Engineer: The target is a DUF433 domain-containing protein from the Terrabacteria group: MTLTVVAETAPLRENDGVMLVGNTRVPLDTVITVFNQGMTAEEIVCRYPSLNLADVYGTISFYLNHQEEVEIYLEKRRRQSQEIRVMNQTRFDSKVLRDRLLARKTDY

The starting antibody Fv, numbered sequentially along each chain, is: VH: EVQLQQSGAELVRPGASVKLSCTASGFTITGFLIHWVKQRPEQGLEWIGRIFPKLSSARYAPKFQDKATITADTSSNTAYLQLSSLTSEDTAVYYCTRFYEDYYLLDAYWGQGTTLTVSS VL: DIQMTQTTSSLSASLGDRVTISCRASQDVKYNLNWYQQKPDGTVKLLIYYADYLQSGVPSRFSGSGSGTDYSLTISNLEQEDIATYFCQQAYRAPFTFGGGTKLEIK

The predicted pose of the binder on its target:
Amino acid sequence: MTLTVVAETAPLRENDGVMLVGNTRVPLDTVITVFNQGMTAEEIVCRYPSLNLADVYGTISFYLNHQEEVEIYLEKRRRQSQEIRVMNQTRFDSKVLRDRLLARKTDY
Amino acid sequence: EVQLQQSGAELVRPGASVKLSCTASGFTITGFLIHWVKQRPEQGLEWIGRIFPKLSSARYAPKFQDKATITADTSSNTAYLQLSSLTSEDTAVYYCTRFYEDYYLLDAYWGQGTTLTVSS
Amino acid sequence: DIQMTQTTSSLSASLGDRVTISCRASQDVKYNLNWYQQKPDGTVKLLIYYADYLQSGVPSRFSGSGSGTDYSLTISNLEQEDIATYFCQQAYRAPFTFGGGTKLEIK
Repeated sequence: MTLTVVAETAPLRENDGVMLVGNTRVPLDTVITVFNQGMTAEEIVCRYPSLNLADVYGTISFYLNHQEEVEIYLEKRRRQSQEIRVMNQTRFDSKVLRDRLLARKTDY
Repeated sequence: EVQLQQSGAELVRPGASVKLSCTASGFTITGFLIHWVKQRPEQGLEWIGRIFPKLSSARYAPKFQDKATITADTSSNTAYLQLSSLTSEDTAVYYCTRFYEDYYLLDAYWGQGTTLTVSS
Repeated sequence: DIQMTQTTSSLSASLGDRVTISCRASQDVKYNLNWYQQKPDGTVKLLIYYADYLQSGVPSRFSGSGSGTDYSLTISNLEQEDIATYFCQQAYRAPFTFGGGTKLEIK
């Protein structure tokens, strides 16, 4: 039996404008950010145990092959996050905001 | 409250080795990158490397590949920087730090620094 | 390696002034640019991360800006406690590198 080479679909899904990795709640943003900061795929899976290693490598491969497109997406996500931070820093207690953001993180 | 508490000042001779420690409180180092940074007055800050303690996986800047060994002991919540074959170039303040991580407002924390003096 | 350059090594200003400290990278760091404050006693604190996000607990008179290879830290309404050395750092690719620092003094 000869190995058949097929194109694999990137392990990404969209939920309300946010790209998520595999069947998890871990955003594409998270994986690419820590990859660029020097984490290996194995360390990423160790930090985010809901991810599987194949999906992490598939996500990194997609990024490396589509860098411009992914960077545009990440910039849009950054603008959205920055808008929320500025609003909350001027209107809400920073402790309350930090607690809510940490609670969202534990869902991953 | 998160803190990184570093070991005290060291005075050592050229050619020796030294092992600096960095003990965390307020968080468990196992799942975080712990970084080491060298500071000399005229050369600013230089990144030495980092460890991911859960996997004992360390990475180094090329300049420090043959100088530094970074380890961790998760049971004592402590990271270590070992420097070998010391010369006057190794005289510096050494910081351990948990760098900022972008996506969940995880604060950066720096140890207080350890002064190493290499003198004959 | 990505080189980080802060061309101004030392800066003198008066209380209440607005100052801007520049940082240039040798290649695009994709907003992975942090600013640190080092007080004279050696204490280091993060001020700005991801180019323009203000760290929690940092006064709003600090702000960051820039993109690509060119980034800036702005301190408005300078106060006595702002006497420090300010470092930029790229966190885009290991080895993570720092600018040479800008020492801020109050006249």

How does it sit?

Analyst: Every structure and outcome here is computed, and none is measured. Heavy Leu33, Phe52 and Leu55 cover a patch formed by target Met39, Glu43 and Cys46, while heavy Arg50 and Glu101 form salt bridges with target Glu43 and Arg47. Light Tyr31, Tyr50, Asp52 and Tyr53 line the target helix around Arg78, and light CDR-L3 meets target Asn36 and Gln37.

Engineer: What about heavy F32Y, L33Y and Y104G? Phe32 grazes target Arg47, Leu33 touches target Met39, and Tyr104 hydrogen-bonds to target Tyr108.

Analyst: This variant scores below the start. Heavy Tyr33 adds a hydrogen bond to target Glu43, but heavy Arg50 loses its salt bridge there, and positions 32 and 104 hold nothing. Any of the three could be responsible.

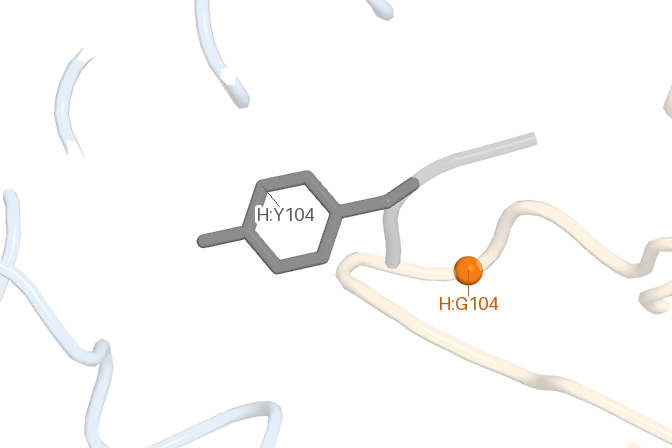
Heavy Y104G, with no target residue near enough to draw; close-ups show old side chains gray, new ones orange and target residues blue. The close-ups each come from a single predicted structure, whose polar contacts are dashed; only those that persist from model to model count as bonds in the text.

Engineer: And heavy F52D alone? This CDR-H2 ring lies against target Met39, Glu43 and Cys46.

Analyst: Predicted affinity is far lower, and the binder cannot be placed reliably. Aspartate probably removes nonpolar cover while bringing a negative charge beside target Glu43.

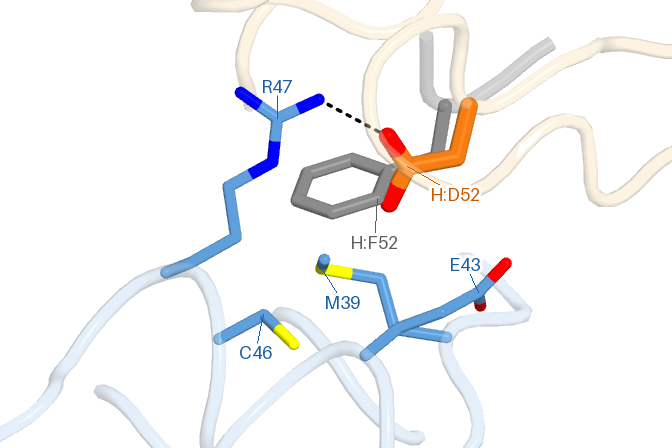
Heavy F52D beside target Met39, Glu43, Cys46 and Arg47.

Engineer: Take heavy Y104R and L105N, in CDR-H3. The old residues contact target Tyr108 and Leu101, respectively.

Analyst: The score is about level, so the start remains the incumbent. Heavy Arg104 pairs with target Asp107, perhaps offsetting the lost contacts, while heavy Asn105 engages nothing.

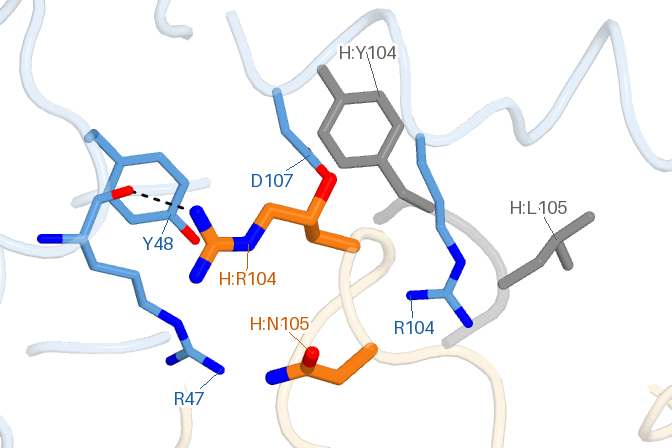
Heavy Y104R and L105N, with target Arg47, Tyr48, Arg104 and Asp107.

Engineer: What of heavy L55P with light Y31F? The leucine touches target Glu43 and Cys46, the tyrosine target Glu75 and Arg78.

Analyst: The pair underperforms in silico. The proline keeps only target Cys46 and the phenylalanine only target Glu75. Thinner coverage at either site could explain it.

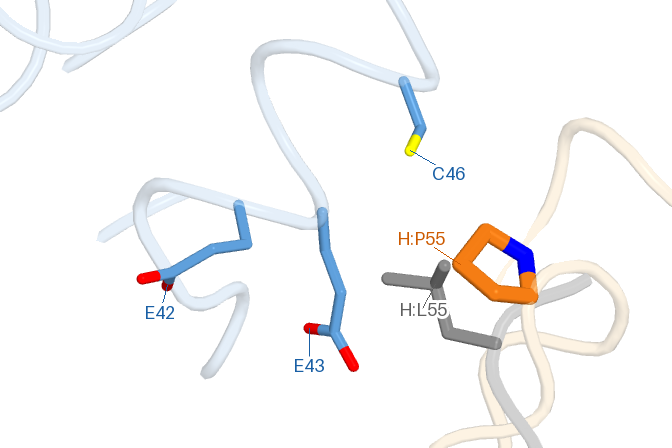
Heavy L55P near target Glu42, Glu43 and Cys46.

Engineer: Consider heavy R50K and Y104E with light Y53A. Arg50 bonds to target Glu43 and the Gly38 backbone, Tyr104 meets target Tyr108, and Tyr53 spans target Arg78, Ser81, Gln82 and Arg85.

Analyst: It is far inferior by the score. The lysine keeps only the salt bridge, the glutamate finds no partner, and the alanine reaches only target Arg85. Shrinking light 53 strips away broad contact, a plausible cause that isn't isolated.

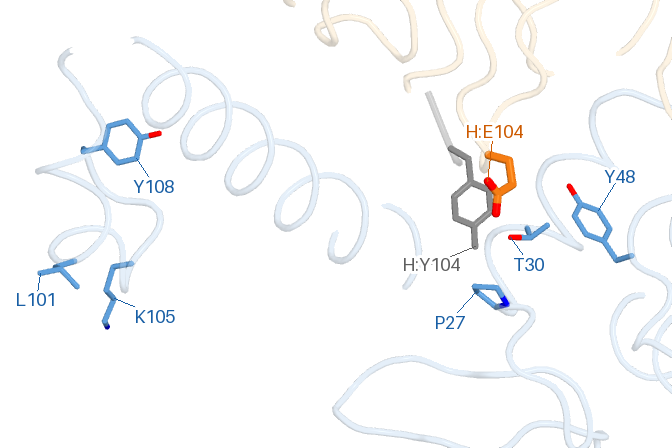
Heavy Y104E, with target Pro27, Thr30, Leu101, Lys105 and Tyr108.

Engineer: How about heavy Y104S and light Y31E? One tyrosine contacts target Tyr108, the other target Glu75 and Arg78.

Analyst: These are expected to reduce affinity. Neither new residue keeps hold of the target, and light Asp52 loses its salt bridge to target Arg78. Target Glu75 may also repel the glutamate.

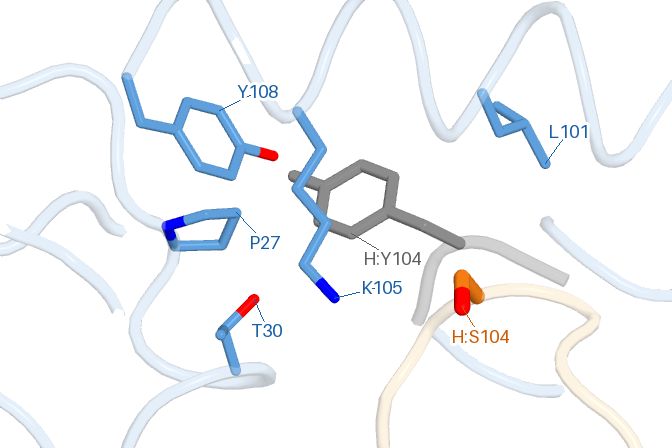
Heavy Y104S, with target Leu101, Lys105 and Tyr108.

Engineer: Heavy L106I with light S56Q? Leu106 only brushes target Leu102 and Lys105, and Ser56 target Ser94.

Analyst: The score hardly moves, and neither is kept. Light Gln56 reaches target Gln89, and heavy Tyr100 replaces heavy Glu101 as a partner of target Arg47. Gains and losses seem to cancel.

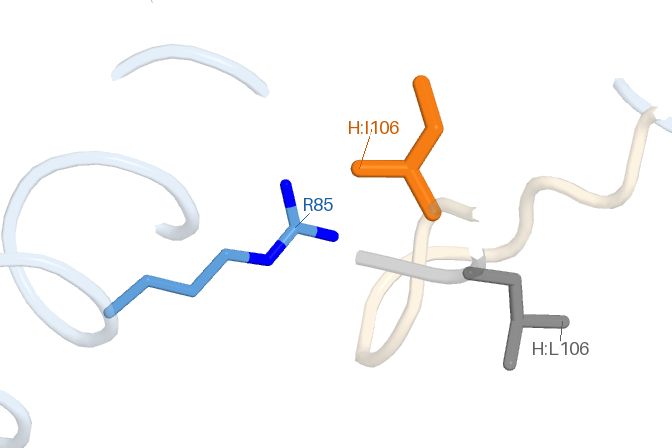
Heavy L106I near target Arg85.

Engineer: What does light Y31R do alone, replacing the CDR-L1 ring against target Glu75 and Arg78?

Analyst: It scores below the incumbent. The arginine forms a salt bridge with target Glu75 but sits close to positive target Arg79. The pose shifts, and light Asp52 parts from target Arg78. A neutral tyrosine may suit this mix of charges better.

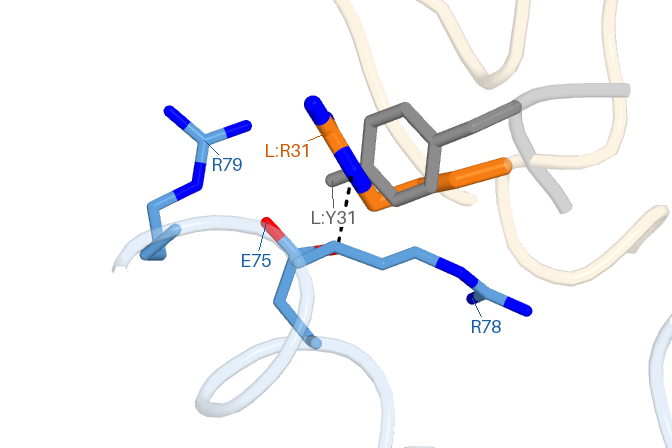
Light Y31R among target Glu75, Arg78 and Arg79.

Engineer: Now heavy L33F, L55V and R59N. The leucines cover target Met39, Glu43 and Cys46, while Arg59 skims target Gly38 and Thr40.

Analyst: The variant underperforms badly in silico, with no dependable pose. Reshaping two nonpolar contacts may spoil the fit, but there are no trustworthy contacts to confirm that.

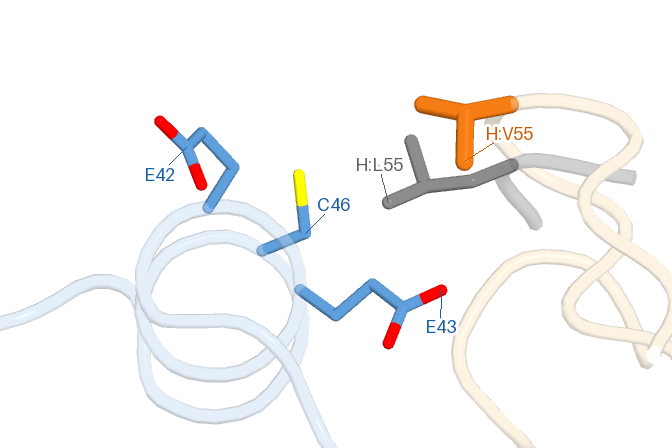
Heavy L55V near target Glu42, Glu43 and Cys46.

Engineer: And heavy F52N with light Y53W? Phe52 covers the target's Met39 patch, and Tyr53 runs from target Arg78 to Arg85.

Analyst: Predicted affinity is much lower, and the binder's position is again uncertain. As with aspartate, losing the heavy 52 ring could be enough, so the tryptophan can't be judged separately.

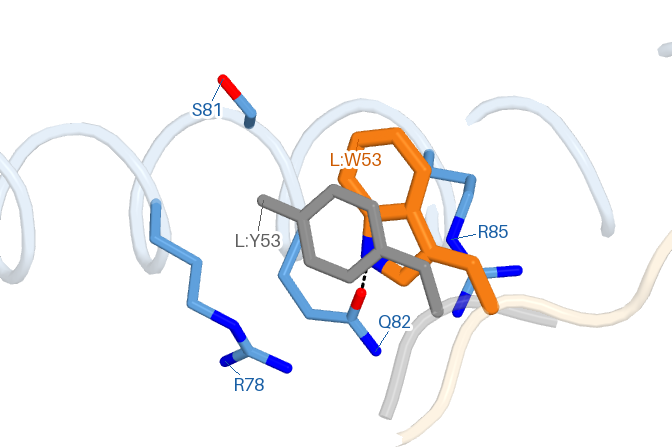
Light Y53W beside target Arg78, Ser81, Gln82 and Arg85.

Engineer: What about heavy G31L? This CDR-H1 glycine makes a backbone hydrogen bond to target Arg47.

Analyst: It outperforms the start in silico and becomes the incumbent. The leucine rests against target Cys46, probably extending the nonpolar cover that glycine, lacking a side chain, cannot supply.

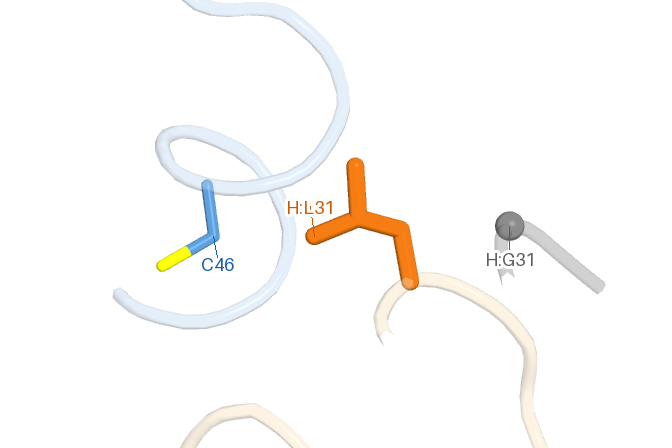
Heavy G31L beside target Cys46.

Engineer: On that background, heavy R50A with light Y92I? Arg50 bonds to target Gly38 and Glu43, and Tyr92 now hydrogen-bonds to target Glu71.

Analyst: It roughly ties the incumbent, which stays. Both residues give up those bonds, but heavy Arg59 takes over the salt bridge to target Glu43. That suggests a neighbor can stand in for heavy Arg50.

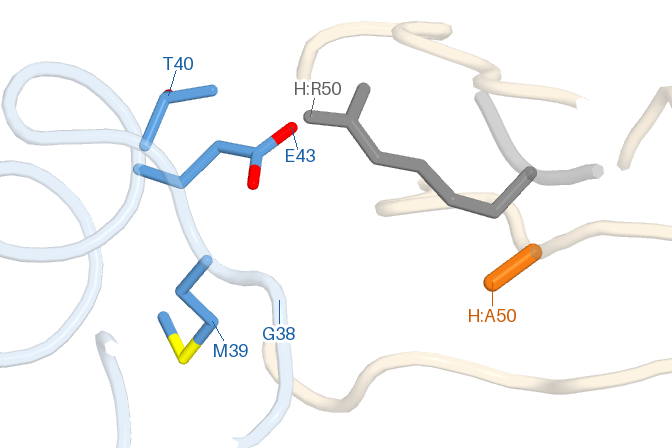
Heavy R50A, with target Gly38, Met39, Thr40 and Glu43.

Engineer: Light N32D? The asparagine hydrogen-bonds to target Arg78.

Analyst: Predicted affinity is essentially unchanged, and it isn't adopted. The aspartate makes no lasting contact despite its complementary charge. A new salt bridge from light Lys30 to target Glu71 may compensate.

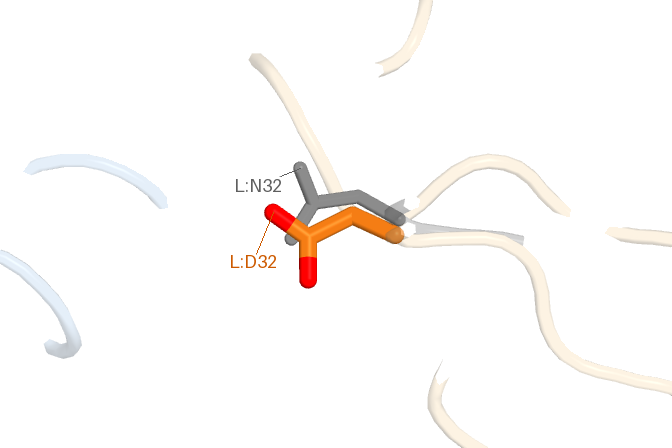
Light N32D, with no target residue near enough to draw.

Engineer: What of heavy Y100L and Y103G? Tyr100 has no stable partner, and Tyr103 leans on target Asp29.

Analyst: The pair is superior by the score and carries forward. Heavy Leu100 meets target Arg47, Gly103 makes no contact, and heavy Tyr104 now hydrogen-bonds to target Asp29. Removing bulk may let CDR-H3 settle, though either substitution could deserve the credit.

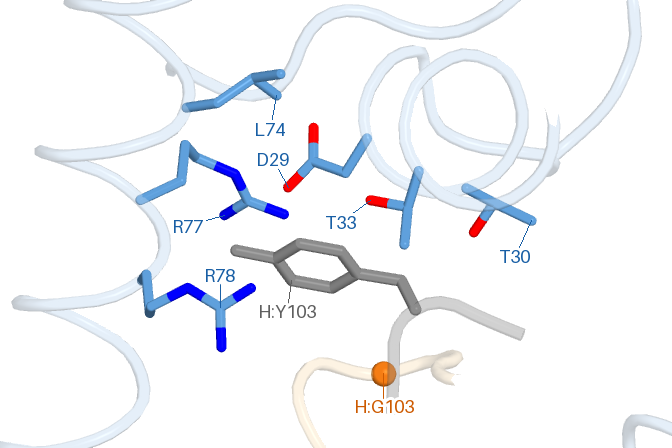
Heavy Y103G, with target Asp29, Thr30, Thr33 and Arg78.

Engineer: Take heavy F52W with light Y50E. Phe52 covers target Met39, Glu43 and Cys46, and Tyr50 lies along target Arg78.

Analyst: This scores far below the incumbent. The tryptophan keeps those contacts and adds target Arg47, but the glutamate merely grazes target Arg85. The pose moves, and heavy Tyr104 leaves target Asp29. An oversized ring at heavy 52 or a missing one at light 50 could be the cause.

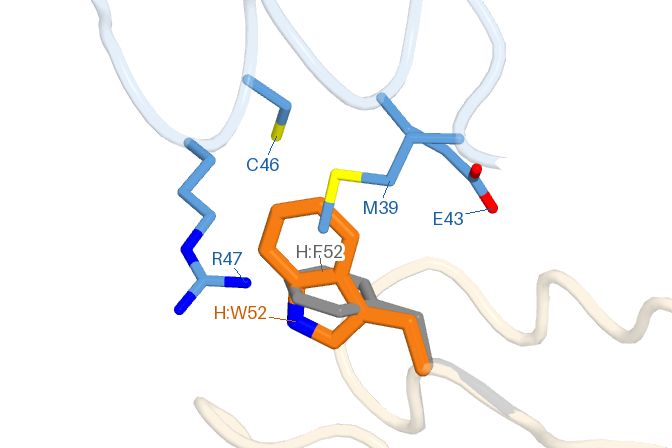
Heavy F52W beside target Met39, Glu43, Cys46 and Arg47.

Engineer: How about heavy L100Y and E101D with light Y53R? Leu100 touches target Arg47. Glu101 touches target Thr33 and pairs with target Arg78, while Tyr53 contacts target Arg78 and Gln82.

Analyst: Together they are expected to enhance affinity, making this the incumbent. All three keep those partners, even with light Arg53 near the like charge of target Arg78. The pose shifts, heavy Asp102 gains a backbone hydrogen bond to target Thr30, and light Tyr31 and Ala94 reach target Arg79 and Gln37. The gain may come from this reseating, with no single substitution identifiable.

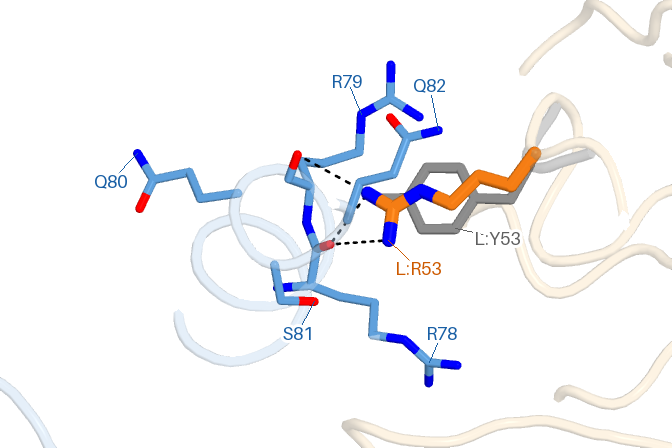
Light Y53R beside target Arg78, Arg79 and Gln82.

Engineer: And heavy G103W with light Q55D and F96I? Gly103 now makes a backbone hydrogen bond to target Arg78, Gln55 has no regular contact, and Phe96 touches target Gln37.

Analyst: Predicted affinity is far lower. The tryptophan lodges against target Pro27, Thr30 and Tyr48, while neither new light residue engages. The pose changes, pulling heavy Leu31 and Tyr100 off target Arg47. Bulk at heavy 103 may displace the loop, though losing light Phe96 could also matter.

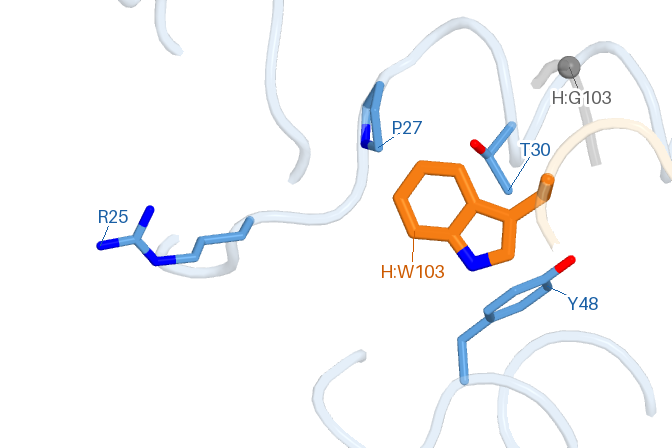
Heavy G103W, with target Arg25, Pro27, Thr30 and Tyr48.

Engineer: Which design is best overall?

Analyst: The one carrying heavy G31L, E101D and Y103G with light Y53R, heavy 100 having returned to tyrosine. It scores far above the start, and its interface is predicted with confidence: VH: EVQLQQSGAELVRPGASVKLSCTASGFTITLFLIHWVKQRPEQGLEWIGRIFPKLSSARYAPKFQDKATITADTSSNTAYLQLSSLTSEDTAVYYCTRFYDDGYLLDAYWGQGTTLTVSS VL: DIQMTQTTSSLSASLGDRVTISCRASQDVKYNLNWYQQKPDGTVKLLIYYADRLQSGVPSRFSGSGSGTDYSLTISNLEQEDIATYFCQQAYRAPFTFGGGTKLEIK

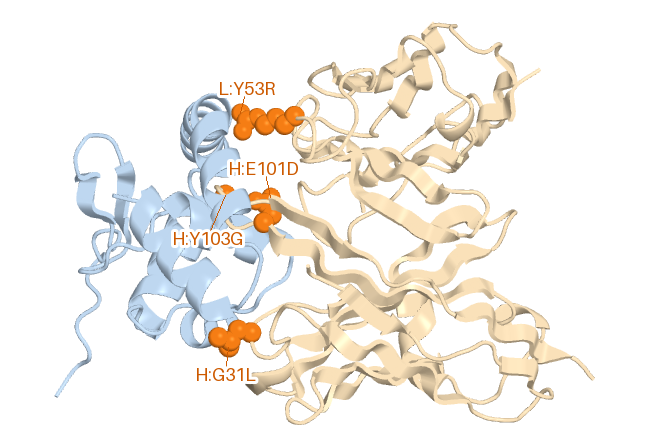
The final complex, target pale blue and binder pale orange, with side chains that differ from the start as orange spheres.

Engineer: What does this target want from a binder?

Analyst: The predictions favor nonpolar cover around target Met39 and Cys46: phenylalanine at heavy 52, with leucines at heavy 31, 33 and 55. Single substitutions support heavy Phe52 and Leu31, while evidence for the other two comes from combinations. Target Glu43 takes a positive partner, apparently either heavy Arg50 or Arg59.

Along the target's Arg78 helix, they favor tyrosines at light 31 and 50, an acid at heavy 101, and a long side chain at light 53 that can hydrogen-bond to the target backbone. Glycine at heavy 103 accompanies the best scores, and light CDR-L3 holds target Asn36, Gln37 and Glu71.

They disfavor small polar residues at heavy 52, charge at light 31 and, less certainly, bulk at heavy 103. A new salt bridge or a larger ring can add contacts and still leave predicted affinity lower when the surrounding fit is disturbed.